The target was the KH domain of polyribonucleotide nucleotidyltransferase from Christiangramia forsetii.

Target sequence: PKMITRRIPNEFIGALIGPGGKVIQELQKETGTTIVINEDPVTEEGIIEILGTEQEGIDKVIAKI

Starting minibinder sequence: MSDAELARRLRLEAARLRRAVNAEIARANPGIHATIWREGKSPRSYRFAVTGPDADGADKLPPRARRRIDRARRWVRRNS

Here is the predicted structure of the unmutated complex.
């Protein structure tokens, strides 16, 4: 199992989730990953944690964000 | 109160709320997460989503977790 963390501007979080969560749900299914989104309370950045067993899946998520 | 002070206060409230709701969700289903974020520059531009690979099952969570989710949604509505 591997976990990769990336930071994005808060304003991009909504696009990643998509309407009704459909974008992020499809992305997780396609890539075999779990994506957890938090906010840094100091910097106003989104913190994206990508968990997966296959590096290819994780790399696909990174490319998409 | 200034916008900066309000933004700081709301960030702390959101962080506390995020921790509390996700702690309760994780006790029932760690594949479900509550995401709370500020989308705009205004202090009151918060958004809420249930995410995670098992997010479709959020309506089946135990009452304690569902009540926490409802409380978080109401807070976000007041600050959106």

All structures and outcomes were computed, not measured experimentally.

## Variant 1: A49Y, D56L

A49Y replaced a strand 2 alanine that rested against target Ile17, and D56L a loop aspartate that grazed target Gln25. The variant scored below the starting design, which remained the baseline. Tyr49 reached target Ile17, Gly20 and Gly21 and hydrogen-bonded to the Gly20 backbone, while Leu56 made no lasting contact. The added contacts did not explain the decline.

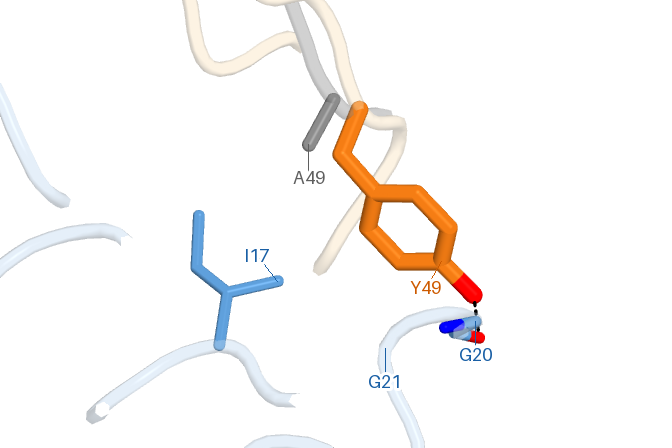
A49Y, with the old side chain in gray, the new one in orange, and target Ile17, Gly20 and Gly21 in blue. These views use one predicted model apiece and draw its polar contacts as dashes; the text counts only contacts that most of the models share.

## Variant 2: Y46H, G52A, P53R

Y46H altered a strand 2 tyrosine that brushed target Glu39. In the following loop, G52A replaced a glycine skimming target Gln25 and Gln28, and P53R a proline lying against target Thr34. This combination underperformed severely in silico. It could not be placed reliably on the target, leaving the cause unresolved.

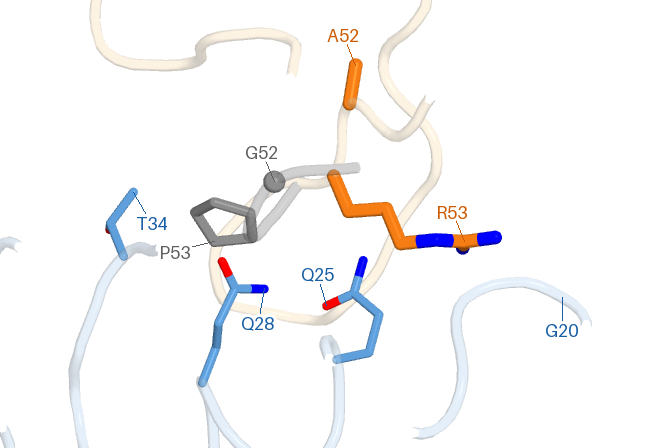
P53R and G52A laid onto the baseline pose, near target Gln25, Gln28 and Thr34.

## Variant 3: R18V, W37Y, A49T

R18V replaced a helix 1 arginine salt-bridged to target Glu39, W37Y a strand 1 tryptophan covering target Ile13, Gly14 and Ile17, and A49T the alanine beside target Ile17. The variant scored about level with the baseline and was not retained. Tyr37 and Thr49 kept their predecessors' partners, while Val18 only grazed target Asn38. Helix 1 gained packing against target Pro41 and Glu44, possibly offsetting contacts the strands lost with target Ile17 and Asn10.

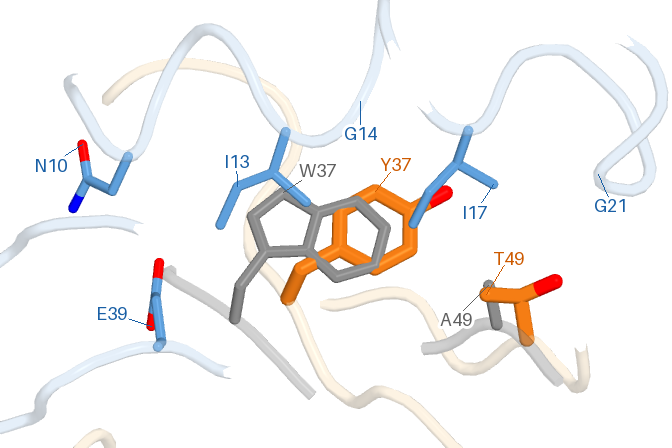
W37Y and A49T near target Ile13, Gly14 and Ile17.

## Variant 4: R38K

R38K exchanged a strand 1 arginine that formed a backbone hydrogen bond with target Asn10 and a salt bridge with target Glu44. It outperformed the starting design in silico and became the baseline. Lys38 traded both interactions for a backbone hydrogen bond to target Glu39. The strand may have settled more favorably, although the contacts alone did not account for the gain.

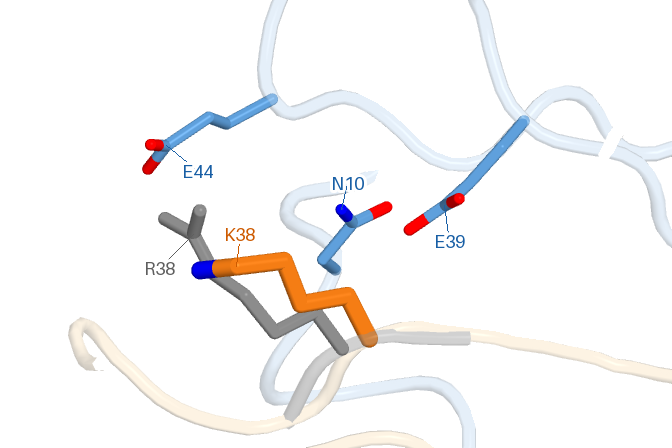
R38K with target Asn10, Glu39 and Glu44.

## Variant 5: W37Y

W37Y, now alone, replaced the tryptophan lying over target Ile13, Gly14 and Ile17. The result scored below the baseline. Tyr37 touched the same residues and binder Arg11 gained packing on target Glu44, but binder Lys38 lost its backbone bond. The smaller ring probably covered this nonpolar patch less well, a cost the accompanying changes may have masked in variant 3.

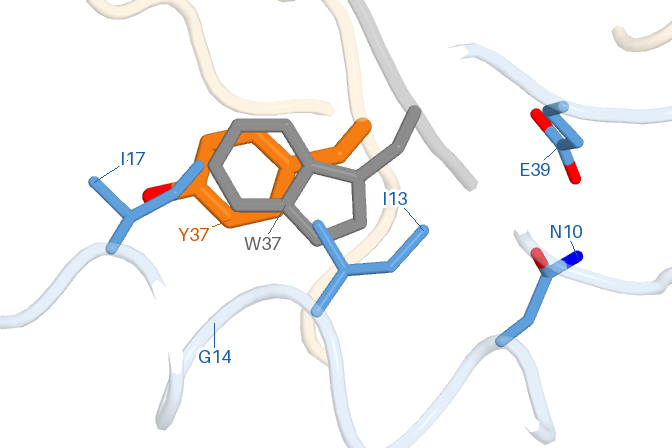
W37Y against target Ile13, Gly14 and Ile17.

## Variant 6: Y46N, T51K

Y46N and T51K both fell in strand 2, where Tyr46 lightly touched target Glu39 and Thr51 sat against target Ile17. The pair scored far below the baseline. No dependable binding pose emerged. A charge beside the target's isoleucine may have been unfavorable, though losing Tyr46, as in variant 2, could also have mattered.

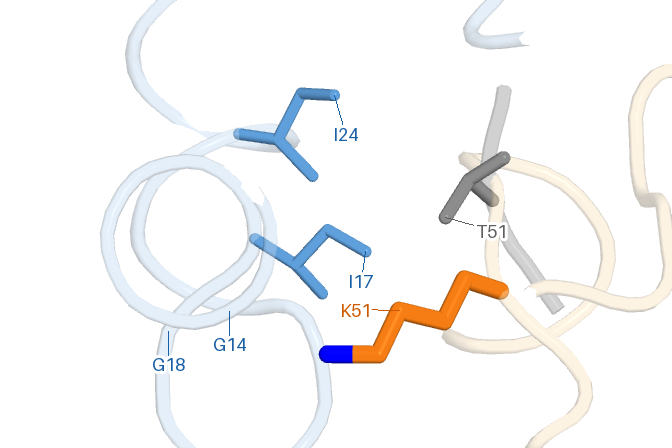
T51K laid onto the baseline pose, near target Gly14, Ile17 and Ile24.

## Variant 7: K41M, P53E

K41M changed a loop lysine with no persistent target contact, and P53E the loop proline next to target Thr34. In silico, the variant underperformed. Glu53 kept that packing and added a hydrogen bond to Thr34, Met41 stayed unengaged, and binder Lys38 lost its backbone bond. The new bond may not have compensated for that loss or for the proline's rigidity.

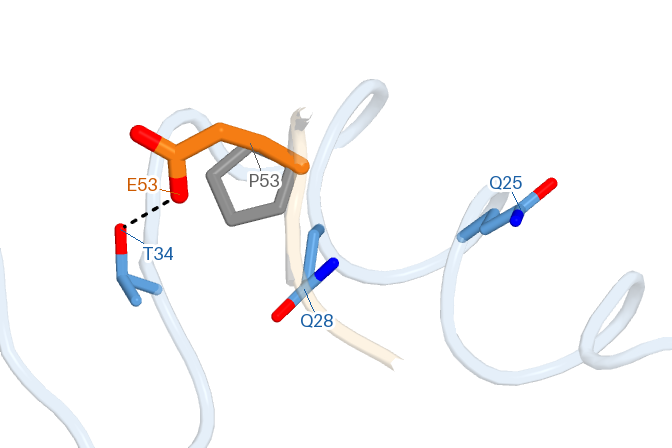
P53E with target Gln25, Gln28 and Thr34.

## Variant 8: R18K

R18K shortened the helix 1 side chain paired with target Glu39 while preserving its charge. It scored below the baseline. Lys18 instead packed against and hydrogen-bonded to target Asn38. Binder Glu39 gained a bond to the target Gly14 backbone, and binder Lys38 lost its backbone bond. Because variant 3 shed the same salt bridge without a net penalty, the wider rearrangement may have contributed.

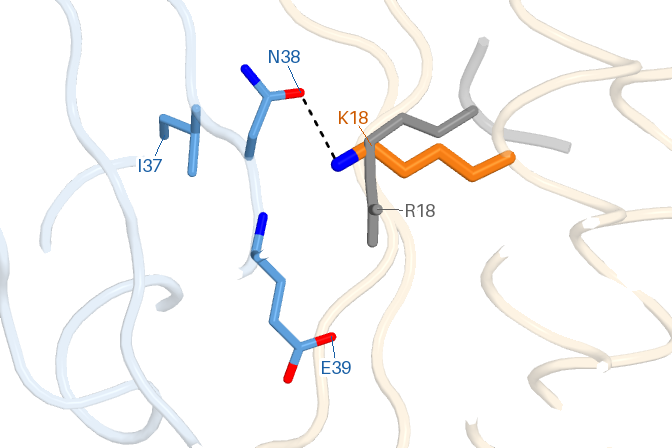
R18K beside target Ile37, Asn38 and Glu39.

## Variant 9: E39N

E39N neutralized a binder loop glutamate in marginal contact with target Glu11 and Gly14. The variant roughly matched the baseline and was not carried forward. Asn39 was equally peripheral, suggesting that charge here mattered little.

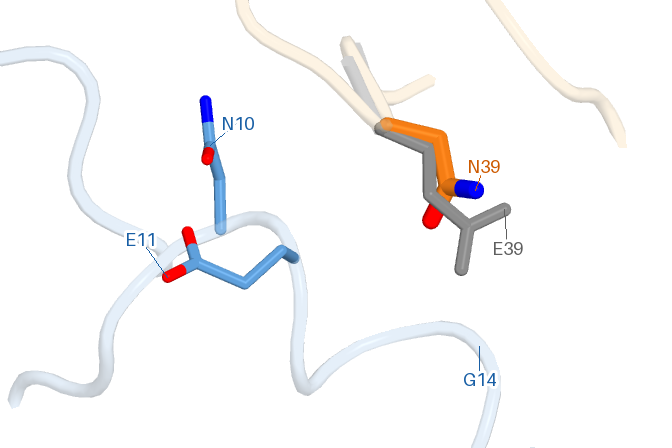
E39N near target Asn10, Glu11 and Gly14.

## Variant 10: H33M, G52S

H33M replaced a strand 1 histidine resting on target Val36, and G52S the loop glycine near target Gln25 and Gln28. Together they underperformed the baseline in silico. Met33 still met Val36, and Ser52 formed a backbone hydrogen bond with Gln25. However, binder Lys38, Thr51 and Pro53 lost their respective contacts with target Glu39, Ile17 and Thr34, which plausibly outweighed the addition.

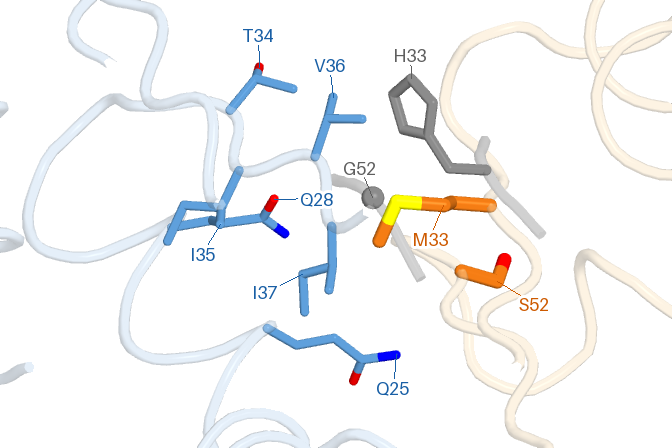
H33M and G52S with target Gln25, Gln28 and Val36.

## Variant 11: W37L

W37L put an aliphatic side chain in place of the ring spanning target Ile13, Gly14 and Ile17. This change scored far below the baseline. The binder's placement became uncertain. Taken with variant 5, the result suggested that the patch needed a broad, flat ring, which can lie close to the backbone exposed at a glycine.

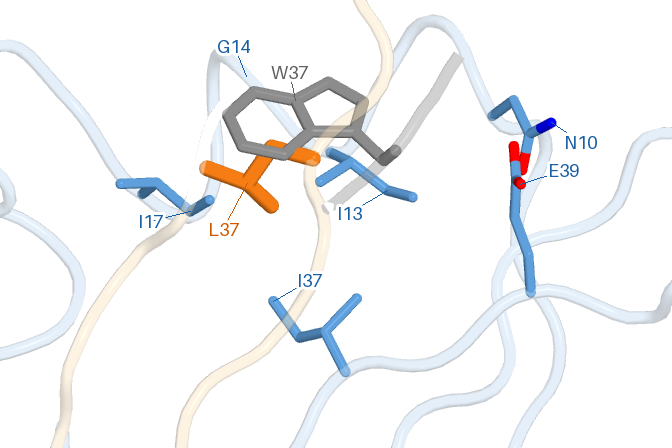
W37L laid onto the baseline pose, over target Ile13, Gly14 and Ile17.

## Variant 12: K38Y, G52Y, P53T

K38Y replaced the lysine backbone-bonded to target Glu39, G52Y the glycine skimming target Gln25 and Gln28, and P53T the proline on target Thr34. The variant underperformed by a wide margin in silico. No reliable complex was predicted. As in variant 2, replacing both glycine and proline may have distorted the loop, but neither change was isolated.

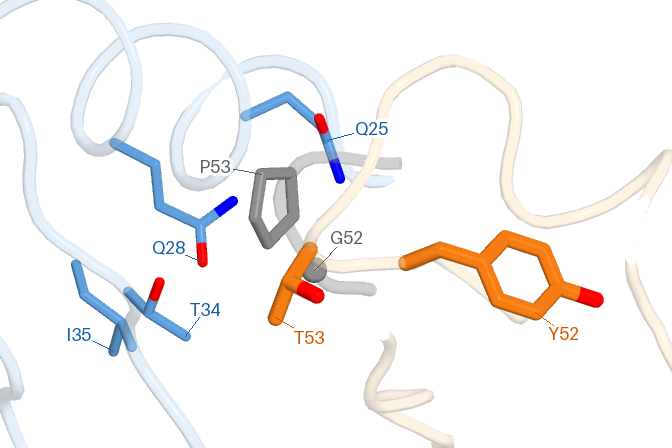
P53T and G52Y near target Gln25, Gln28 and Thr34.

## Variant 13: K38Y

K38Y alone altered the strand 1 lysine bonded to target Glu39. It scored below the baseline. Tyr38 preserved the backbone bond, so the cost may have come from losing a positive charge near target Glu39 and Glu44. The steeper fall of variant 12 implied that its loop changes had added harm.

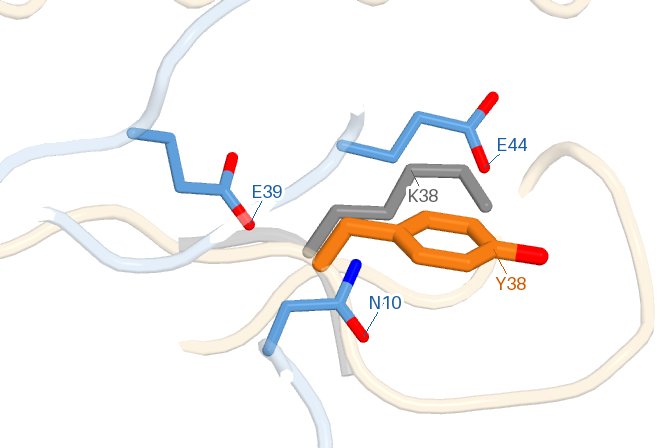
K38Y with target Asn10, Glu39 and Glu44.

## Variant 14: T35K

T35K introduced lysine in strand 1, where threonine had leaned on target Ile37. The design scored far below the baseline. It had no well-defined pose, probably because a charge was poorly accommodated among the target's isoleucines.

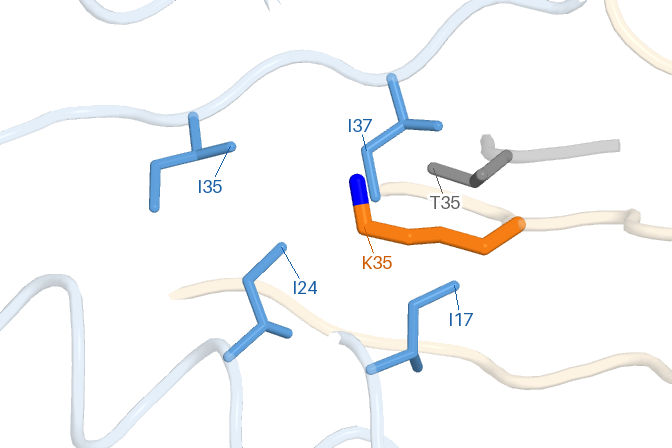
T35K near target Ile17, Ile24, Ile35 and Ile37.

## Variant 15: T35W, A49V

T35W enlarged the same threonine on target Ile37, and A49V the strand 2 alanine on target Ile17. The variant greatly outperformed the baseline in silico, and both changes were kept. Trp35 spanned target Ile17, Ile24 and Ile37. The pose shifted, bringing Val49 onto target Gly20 and moving binder Thr51 from target Ile17 to Gly21 and Gln25. Binder His33 left target Val36, and binder Lys38 lost its backbone bond. Fuller burial of the isoleucine cluster was a likely reason for the gain, although the two changes were not separated.

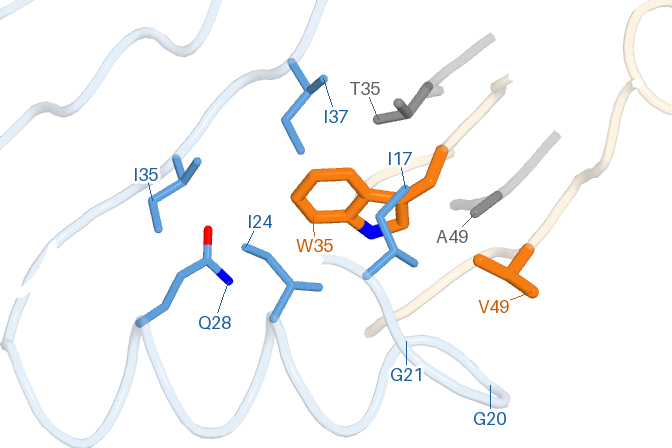
T35W and A49V with target Ile17, Gly20, Ile24 and Ile37.

## Variant 16: L12F, K38R, S42G

L12F replaced a helix 1 leucine against target Pro41, K38R a lysine now only brushing target Glu39, and S42G a loop serine without stable target contact. The variant scored on a par with the baseline and was set aside. Phe12 stayed on Pro41. Arg38 formed a salt bridge with target Glu39 as binder Arg18 lost its own, perhaps an even exchange.

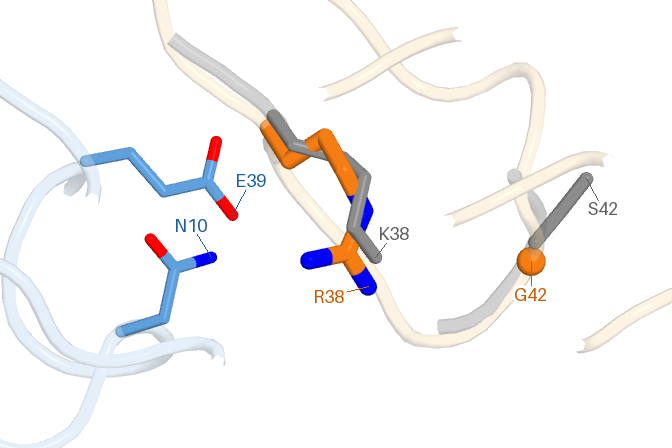
K38R and S42G with target Asn10 and Glu39.

## Variant 17: L10N, K38R, S42G

L10N changed a helix 1 leucine lacking steady target contact, while K38R and S42G again replaced the lysine grazing target Glu39 and the unengaged serine. This set scored above the baseline and was adopted. Arg38 packed against target Asn10 and formed salt bridges with both target Glu39 and Glu44, while binder Arg18 again lost its bridge. The binder's Asn10 and Gly42 made no lasting target contact. The fuller engagement of Arg38 may have helped, but variant 16 shared K38R and S42G, so the difference presumably arose indirectly from adding L10N or retaining Leu12.

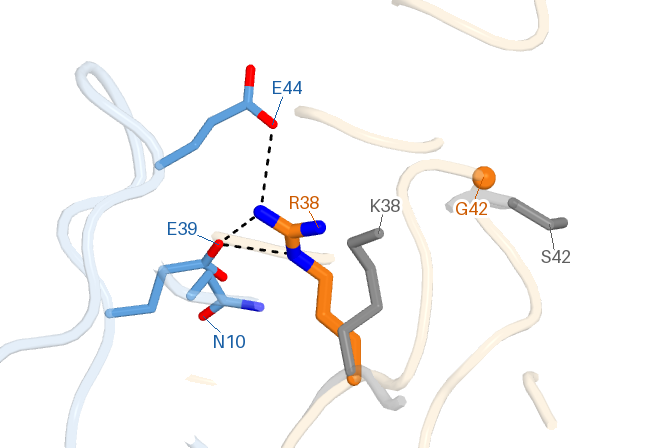
K38R and S42G with target Asn10, Glu39 and Glu44.

## Final design and target preferences

Variant 17 was the best overall and scored far above the starting design. It carried L10N, T35W, S42G and A49V, with position 38 restored to arginine.

Final sequence: MSDAELARRNRLEAARLRRAVNAEIARANPGIHAWIWREGKGPRSYRFVVTGPDADGADKLPPRARRRIDRARRWVRRNS

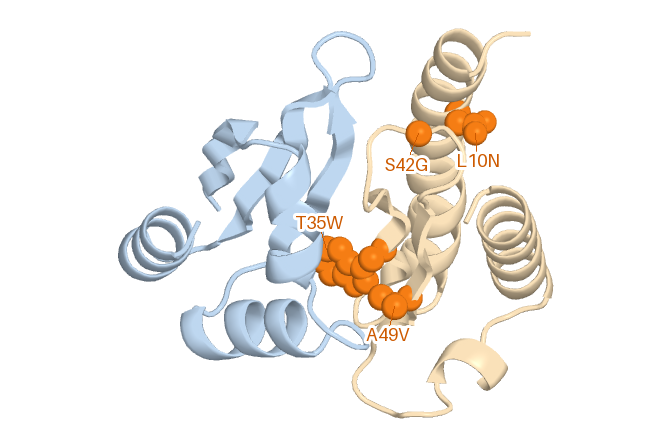
The final complex, with the target in pale blue, the binder in pale orange and side chains differing from the start as orange spheres.

The predictions favored large aromatic side chains on the target's nonpolar face: binder Trp35 over Ile17, Ile24 and Ile37, and binder Trp37 over Ile13, Gly14 and Ile17. Compact binder residues lay alongside, with Val49 on target Gly20, Thr51 on target Gly21 and Gln25, and Gly52 backbone-bonded to that glutamine.

Near target Glu39 and Glu44, the predictions favored positive charge. Binder Arg38 paired with both glutamates, while binder Arg11 paired with Glu44 and hydrogen-bonded to the target Pro41 backbone. Binder Leu12 covered that proline, and binder Arg18 hydrogen-bonded to target Asn38.

The predictions argued against lysine at binder position 35, smaller side chains at 37, lysine at 18 and tyrosine at 38. Tyrosine at 49, lysine at 51 and replacements of Tyr46, Gly52 or Pro53 also appeared unfavorable, although these were tested only alongside other changes.